# Edits to a minibinder against an Asp23/Gls24 family protein

The starting design was a 74-residue minibinder, modelled along a strand and the adjoining helices of an Asp23/Gls24 family envelope stress response protein from Amycolatopsis. All structures and binding outcomes described here were computed predictions, and none was measured experimentally.

Target sequence, possibly a single domain of the protein: MTTVAPRAVRRIAARAAREVGGVDGAVTAEATVDGEVTTLDIRLPVTYPAPIAATAERVRVHLRERAADLTGLRVERVDITIAGGAR

Starting binder sequence: MLRVLLRIFREGDRLRAVLTDAETGDVFVTATEPDLSRPGLEALVARMSRFADLTLVKADKDGYEFEGIAPHLQ

The predicted pose of the binder on its target:
């Protein structure tokens, strides 16, 4: 049996989010882990002139794949909040 | 890069692995393996290697210790 702590999931998610173009600055991630399932809550700094909605969608797609691959958990939901008053 | 420590030790009838932040001691991952034999140990290390690049640095009567770098736990 393998147990991944929420703090590890948060770090993985935050780093994975920064891999997406248009994301610049500190990403804050919160995670809940229930069995083999995780839900992510991401506070995302999108750097002008990157398109906010498109960038957020690319992050969502990337996190569903990347976090699942790295943690072995199923990513059920990714909630994204834009940080710092995006333009 | 995040530095980590992995400790593997016998706990009752199974092996236990604990992966921690090398600086803070915060636990990232734990795992257990009921096979106490060498193949069981190797399987447990392989499972933990998903999370970090690990190098054995100590083995004694109390267990095994690995140092590693966890590129994805930033």
């Amino acid at each position: 049996m393998t147990t991944v702590a929420p703090r590890a999931v948060r770090r993985i998610a935050a780093r994975a989010a920064r891999e997406v173009g248009g994301v610049d600055g500190a990403v804050t991630a919160e995670a809940t882990v229930d069995g083999e399932v995780t839900t992510l809550d991401i506070r995302l700094p999108v750097t002008y002139p990157a398109p906010i909605a498109a960038t957020a969608e690319r992050v969502r797609v990337h996190l569903r794949e990347r976090a699942a691959d790295l943690t072995g958990l199923r990513v059920e939901r990714v909630d994204i909040t834009i940080a710092g008053g995006a333009r | 890069m995040l530095r980590v420590l992995l400790r593997i030790f016998r706990e009752g009838d199974r092996l236990r692995a604990v992966l921690t932040d090398a600086e803070t001691g915060d636990v990232f991952v734990t795992a257990t393996e009921p096979d106490l034999s060498r193949p069981g140990l190797e399987a447990l290390v392989a499972r933990m290697s998903r999370f970090a690049d690990l190098t054995l640095v100590k083995a004694d009567k109390d267990g095994y210790e690995f140092e590693g770098i966890a590129p994805h736990l930033q």

The binder's third strand paired with the target's N-terminal segment, with backbone hydrogen bonds joining binder F28, T30 and T32 to target A5, T3 and M1, respectively. Binder F28 and L73 lay against the target helix around A8 and R11, and binder D21 formed a salt bridge with that arginine. From the binder's first helix, F51 touched target T2 and V4, while R50 reached the backbone of target D69.

## Trial 1. A31H

A31H, in the binder's third strand, was predicted to impair binding. Alanine had simply rested against target T2, whereas histidine touched target M1 and T2 and hydrogen-bonded to both. However, binder F51 lost its contact with target T2, suggesting that the ring gained its bonds at the expense of neighbouring packing.

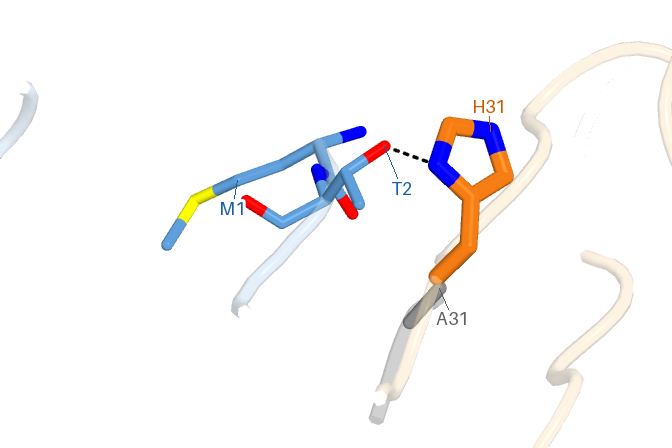
Binder edit A31H, with the old side chain in gray, the new one in orange, and target M1 and T2 in blue. Dashes in these pictures mark polar contacts in a single prediction; the text goes by what most predictions agree on, which may be fewer bonds.

## Trial 2. L73P

L73P, in the binder's C-terminal loop, came out far behind in the prediction. Leucine had covered target A8, R11 and I12, and the variant could not be placed reliably. Proline has less reach and restricts the backbone, and either property may have kept the loop from fitting this patch.

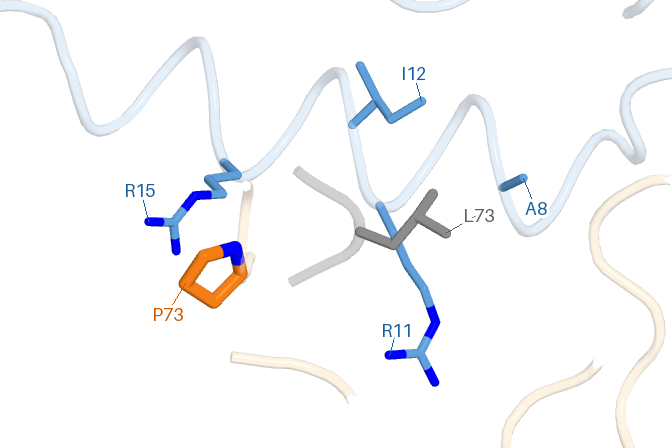
The L73P variant laid onto the earlier design's pose, beside target A8, R11, I12 and R15.

## Trial 3. F28V

The third-strand edit F28V was expected to reduce affinity sharply. Phenylalanine had spread across target R7, A8 and R11 while its backbone paired with target A5, but with valine no dependable binding mode emerged. Since valine suits strands and offers the same backbone groups, the missing ring was the likelier cause.

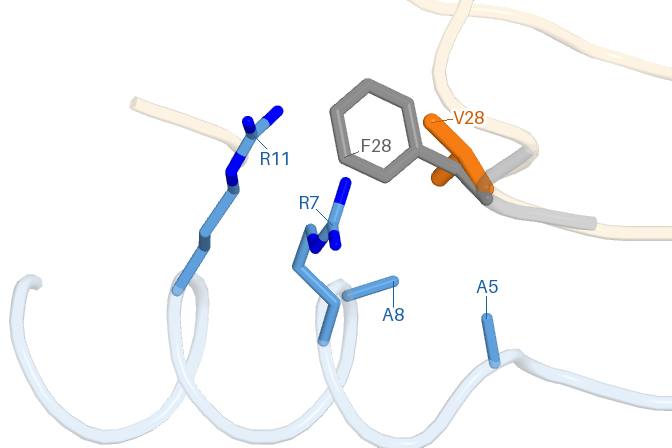
Binder edit F28V with target A5, R7, A8 and R11.

## Trial 4. D26Y

With D26Y, in the loop before the third strand, the design was expected to be a weaker binder. Tyrosine kept the aspartate's contact with target R7 and also reached target A5. Yet binder V27 lost its backbone hydrogen bond to that arginine, and binder F28 no longer touched it, losses that apparently outweighed the gain.

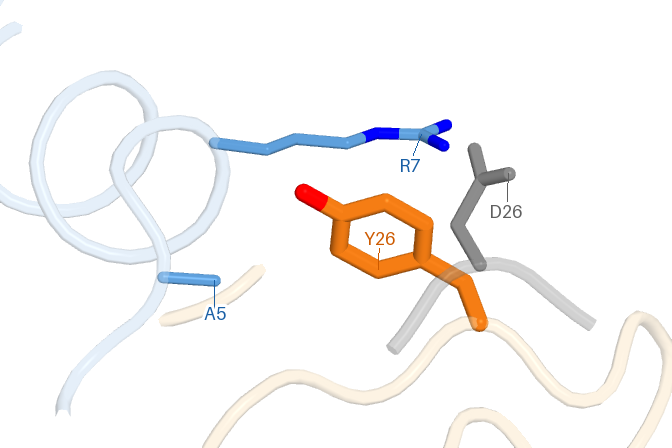
Binder edit D26Y beside target A5 and R7.

## Trial 5. H72D

For H72D, in the C-terminal loop, the predicted effect was strongly negative. Histidine had leaned against target L70, whereas the aspartate variant had no well-defined position on the target. Although target R15 and R66 lay nearby, a carboxylate may have been poorly suited to a site bordered by hydrophobic L70 and acidic E19 of the target.

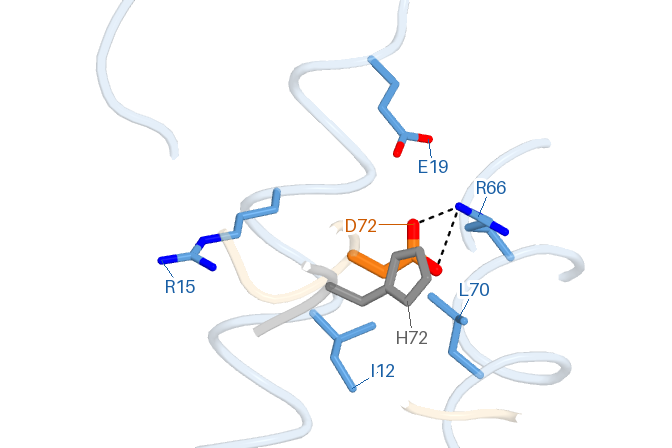
Binder edit H72D among target I12, R15, E19, R66 and L70.

## Trial 6. F51E

F51E, in the binder's first helix, was predicted to impair binding severely. The ring had sat against target T2 and V4, and without it the placement of the binder became uncertain. Glutamate probably both removed hydrophobic packing and put a charge where it would be costly to bury.

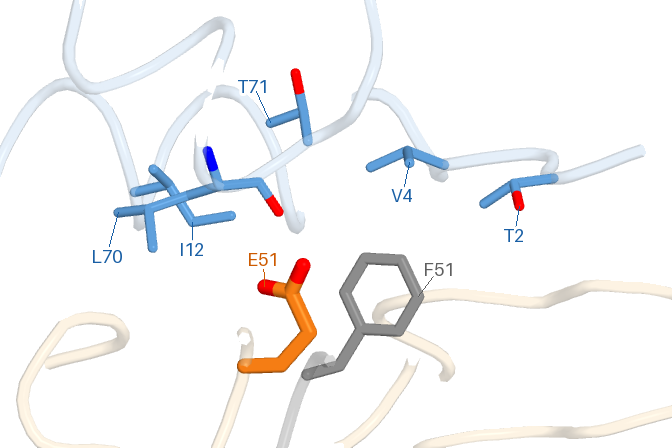
Binder edit F51E with target T2, V4, I12, L70 and T71.

## Trial 7. F28R

F28R fell far behind the starting design in the prediction. No credible arrangement replaced the one in which phenylalanine met target R7, A8 and R11. Repulsion from the target arginines may have contributed, but uncharged valine had also fared badly, so loss of the aromatic surface was the simplest shared explanation.

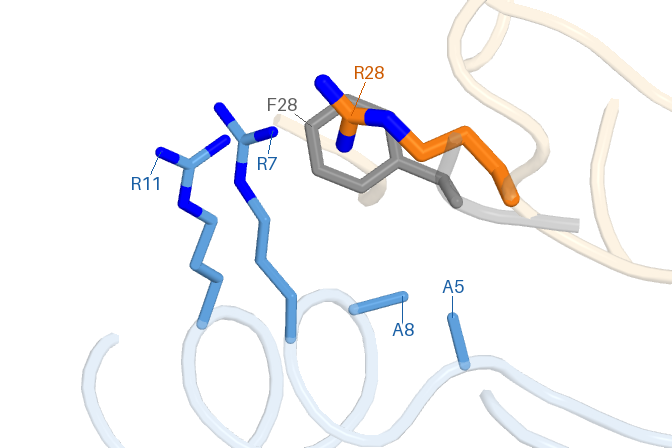
Binder edit F28R facing target A5, R7, A8 and R11.

## Trial 8. R47Y

R47Y, in the first helix, was expected to reduce affinity. Arginine had only grazed target M1 and T2, yet the tyrosine variant could not be positioned with confidence. Such marginal contacts did not explain the result. The starting design remained the best design so far.

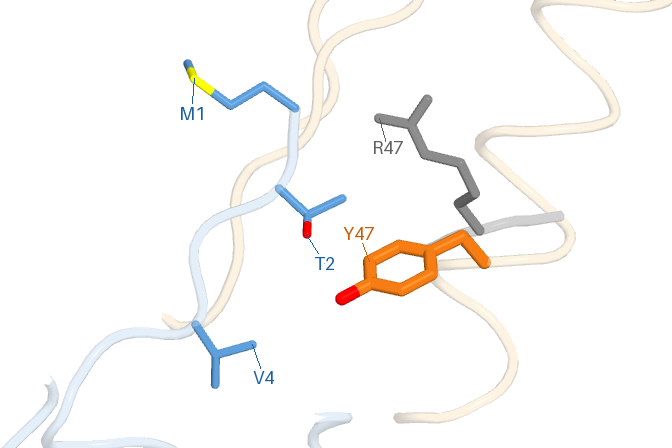
Binder edit R47Y near target M1, T2 and V4.

## Trial 9. A31S/H72N

A31S/H72N, in the third strand and C-terminal loop, came out ahead in the prediction. Serine still touched target T2 and added hydrogen bonds to it and to the backbone of target M1, although binder F51 lost contact with that threonine. Asparagine stayed against target L70 and gained a hydrogen bond to target R15.

Compact, neutral side chains plausibly supplied polar contacts without the bulk or charge tried earlier at these positions. Neither edit was tested alone, so the benefit could be assigned only to the pair. Both were carried forward.

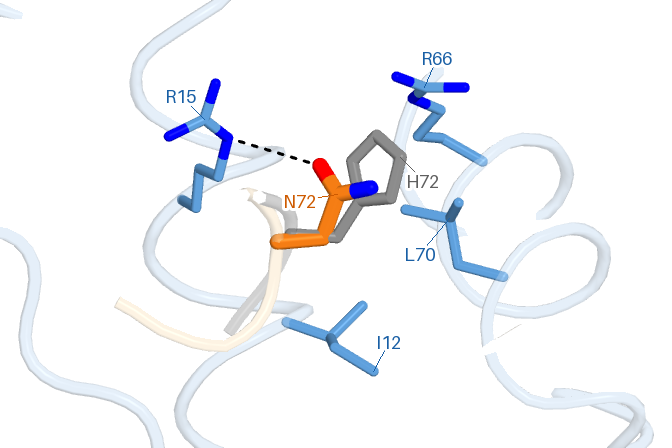
Binder edit H72N with target I12, R15, R66 and L70.

## Trial 10. L41V

L41V, in the first helix, was predicted to improve binding over the best design so far. Neither leucine nor valine made persistent contact with the target, so the interface offered no explanation, though an effect on the binder's own packing was possible. The edit was retained alongside A31S/H72N.

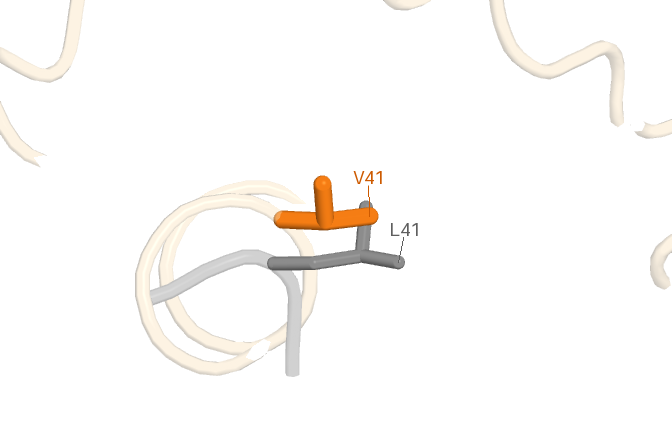
Binder edit L41V, with no target residue close enough to be drawn.

## Trial 11. D26G/V29L

The D26G/V29L variant was expected to be a much weaker binder. Binder D26, in the loop, had touched target R7, and V29, in the third strand, had met target V4. With both replaced, the complex was poorly defined. Glycine may have loosened the loop, or leucine may have crowded the paired strands, but the trial could not separate these possibilities.

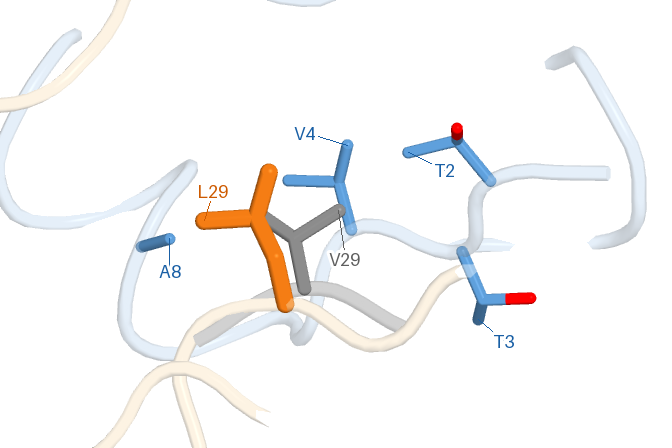
Binder edit V29L beside target T2, T3, V4 and A8.

## Trial 12. V27I/S31F

The predicted effect of V27I/S31F was large and negative. The backbone of binder V27 had bonded to target R7, and binder S31 to target M1 and T2, but the variant found no reliable seat. Isoleucine could in principle preserve a backbone bond, whereas phenylalanine removed a hydroxyl and added bulk. Crowding at binder position 31 would agree with A31H, although the paired edits left this unproven.

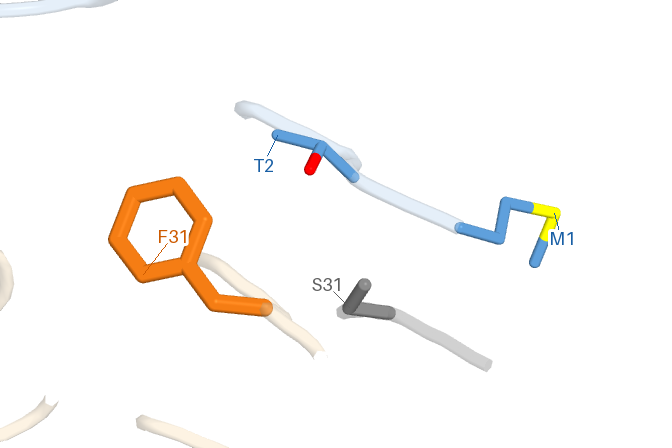
Binder edit S31F next to target M1 and T2.

## Trial 13. R50K/P71A

R50K/P71A, in the first helix and C-terminal loop, came out behind in the prediction. Lysine preserved the hydrogen bond to the backbone of target D69 but not arginine's contact with target L70. Alanine lacked the backbone bond that proline had made to target R15. Binder F51 also parted from target V4 and T71, while binder L2 gained contact with target R11. Either edit could have loosened the fit.

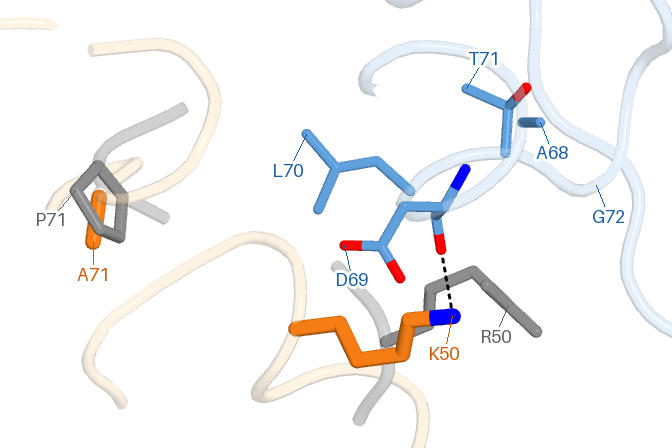
Binder edits R50K/P71A, with target A68, D69, L70, T71 and G72.

## Trial 14. F28S/V29S

F28S/V29S was expected to reduce affinity greatly. These adjacent strand residues had together covered target V4, R7, A8 and R11, and with serines the binder's location was unresolved. Loss of nonpolar surface was the probable cause, in keeping with the other edits to binder F28, though the share due to V29S was unknown.

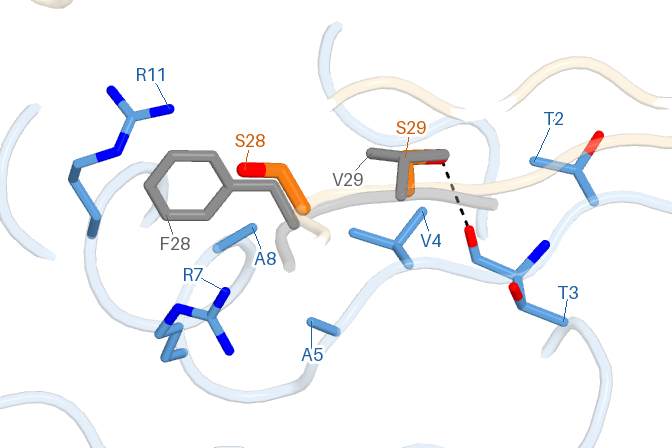
Binder edits F28S/V29S with target T2 through A5, R7, A8 and R11.

## Trial 15. L73F

L73F was expected to enhance affinity greatly. In the best design so far, leucine had touched target A8 and I12 and made a backbone hydrogen bond to target R11. Phenylalanine lay against all of these residues, and a backbone bond now joined binder Q74 to target R11. In addition, binder N72 bonded to target R66, and binder L2 met target R11.

The larger ring probably covered the helix surface more fully and settled the surrounding loop, a reading consistent with the poor result for proline. The edit was carried forward with A31S/L41V/H72N.

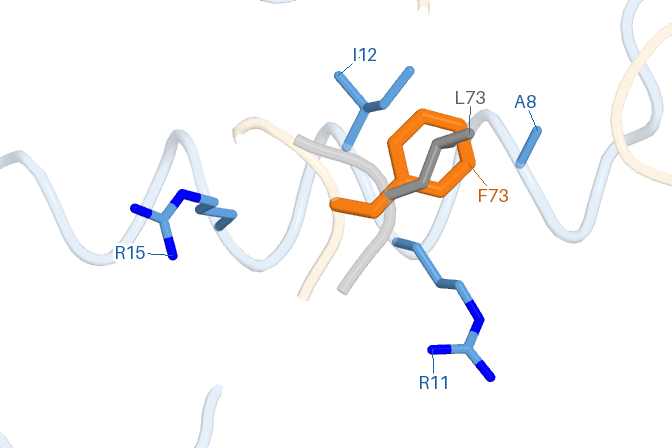
Binder edit L73F against target A8, R11, I12 and R15.

## Trial 16. L2F

L2F, near the binder's N-terminus, was predicted to impair binding markedly. Leucine had rested on target R11, and the variant yielded no trustworthy complex. Binder D21, F28, F73 and Q74 already surrounded that arginine, so there may have been no room for another ring.

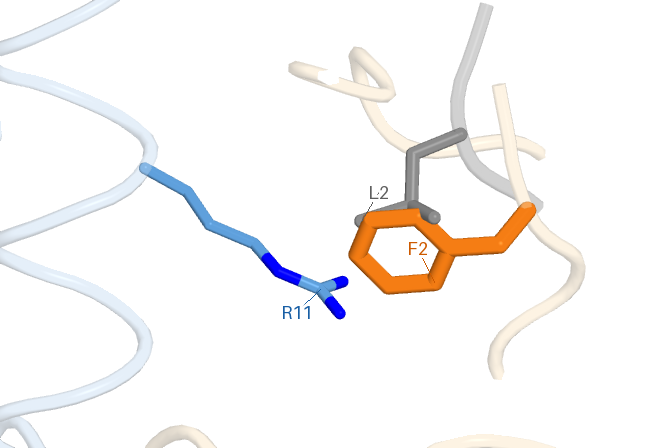
Binder edit L2F beside target R11.

## Trial 17. V27N/N72D

The loop edits V27N/N72D came out far behind in the prediction. Binder V27 had bonded through its backbone to target R7, while binder N72 had bonded to target R66 and touched target L70. The variant's orientation was too uncertain to assign new contacts. The result echoed H72D and suggested that aspartate was poorly tolerated there, although V27N may also have contributed.

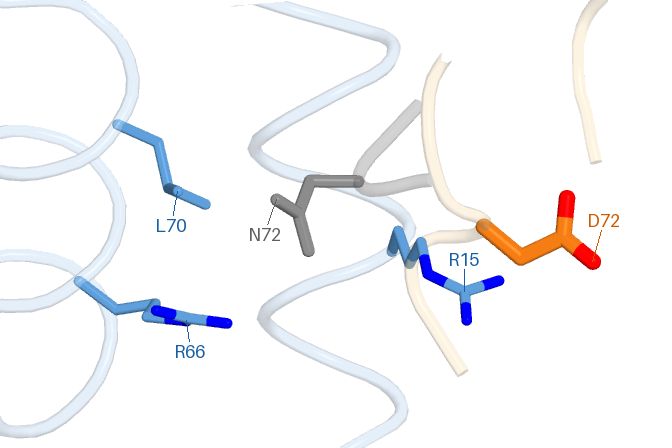
Binder edit N72D, with the variant laid onto the earlier design's pose, near target R15, R66 and L70.

## Trial 18. Q74R

With Q74R at its C-terminus, the design was expected to be a far weaker binder. Glutamine had lain along target R11, A14 and R15 and bonded to R11 through its backbone, whereas arginine only brushed target R11 and R15. The salt bridge from binder D21 to target R11 disappeared, as did the bond from binder N72 to target R66. Repulsion from the arginine-rich target helix was a plausible cause.

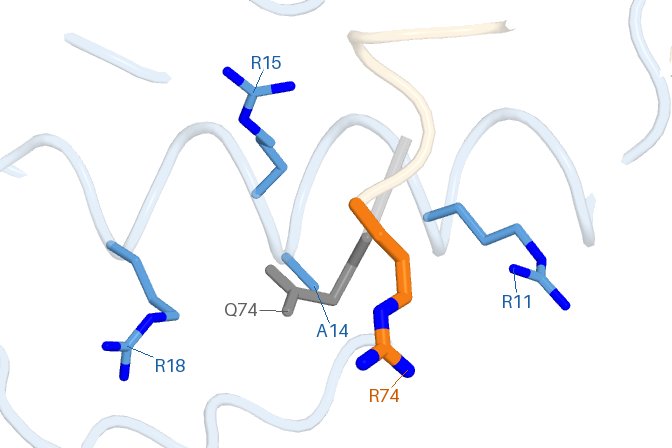
Binder edit Q74R with target R11, A14, R15 and R18.

## Trial 19. T30S

T30S, in the third strand, left predicted binding essentially unchanged. Serine made the same backbone pairing with target T3 as threonine, suggesting that the methyl group mattered little. The edit was not adopted.

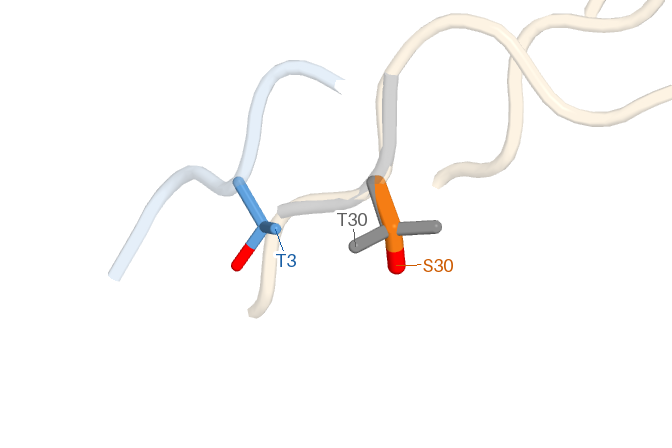
Binder edit T30S opposite target T3.

## The final design and what the target wants

The best design overall carried A31S/L41V/H72N/L73F. It came out far ahead of the starting design in the prediction, and its interface was modelled with confidence.

Final binder sequence: MLRVLLRIFREGDRLRAVLTDAETGDVFVTSTEPDLSRPGVEALVARMSRFADLTLVKADKDGYEFEGIAPNFQ

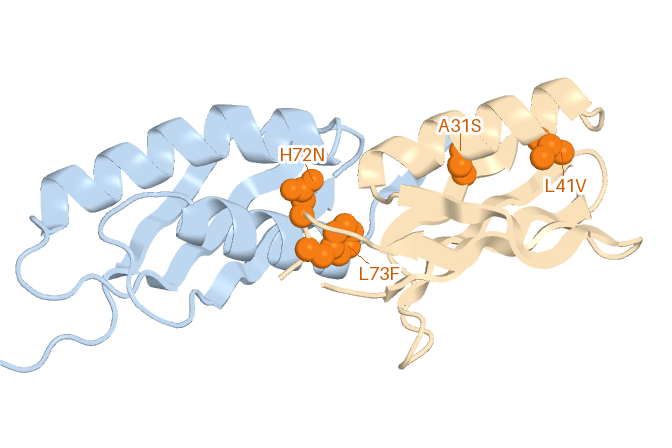
The whole final complex, with the target in pale blue, the binder in pale orange, and side chains that differ from the start as orange spheres.

The predictions favored a binder that paired a strand with the target's N-terminal segment and laid hydrophobic side chains on the neighbouring helices. Binder positions 28, 30 and 32 carried the backbone pairing, with threonine and serine about equivalent at 30. Phenylalanine was the best residue tried at binder positions 28 and 73, around target A8 and R11, and at binder position 51, against target V4 and T71.

Around this core, the predictions favored compact, neutral hydrogen-bonding residues, namely binder S31 and N72 as a pair, with glutamine retained at 74. The best design also kept the salt bridge from binder D21 and the contacts of binder R50 and P71. Valine at binder position 41 and arginine at 47 were preferred for reasons the contacts did not reveal.

The predictions argued against removing the core rings, placing proline at binder position 73, or adding bulky rings at 2, 26 or 31. They also disfavored negative charge at binder positions 51 and 72, and positive charge at 28 and 74, where the binder faced the target's arginines.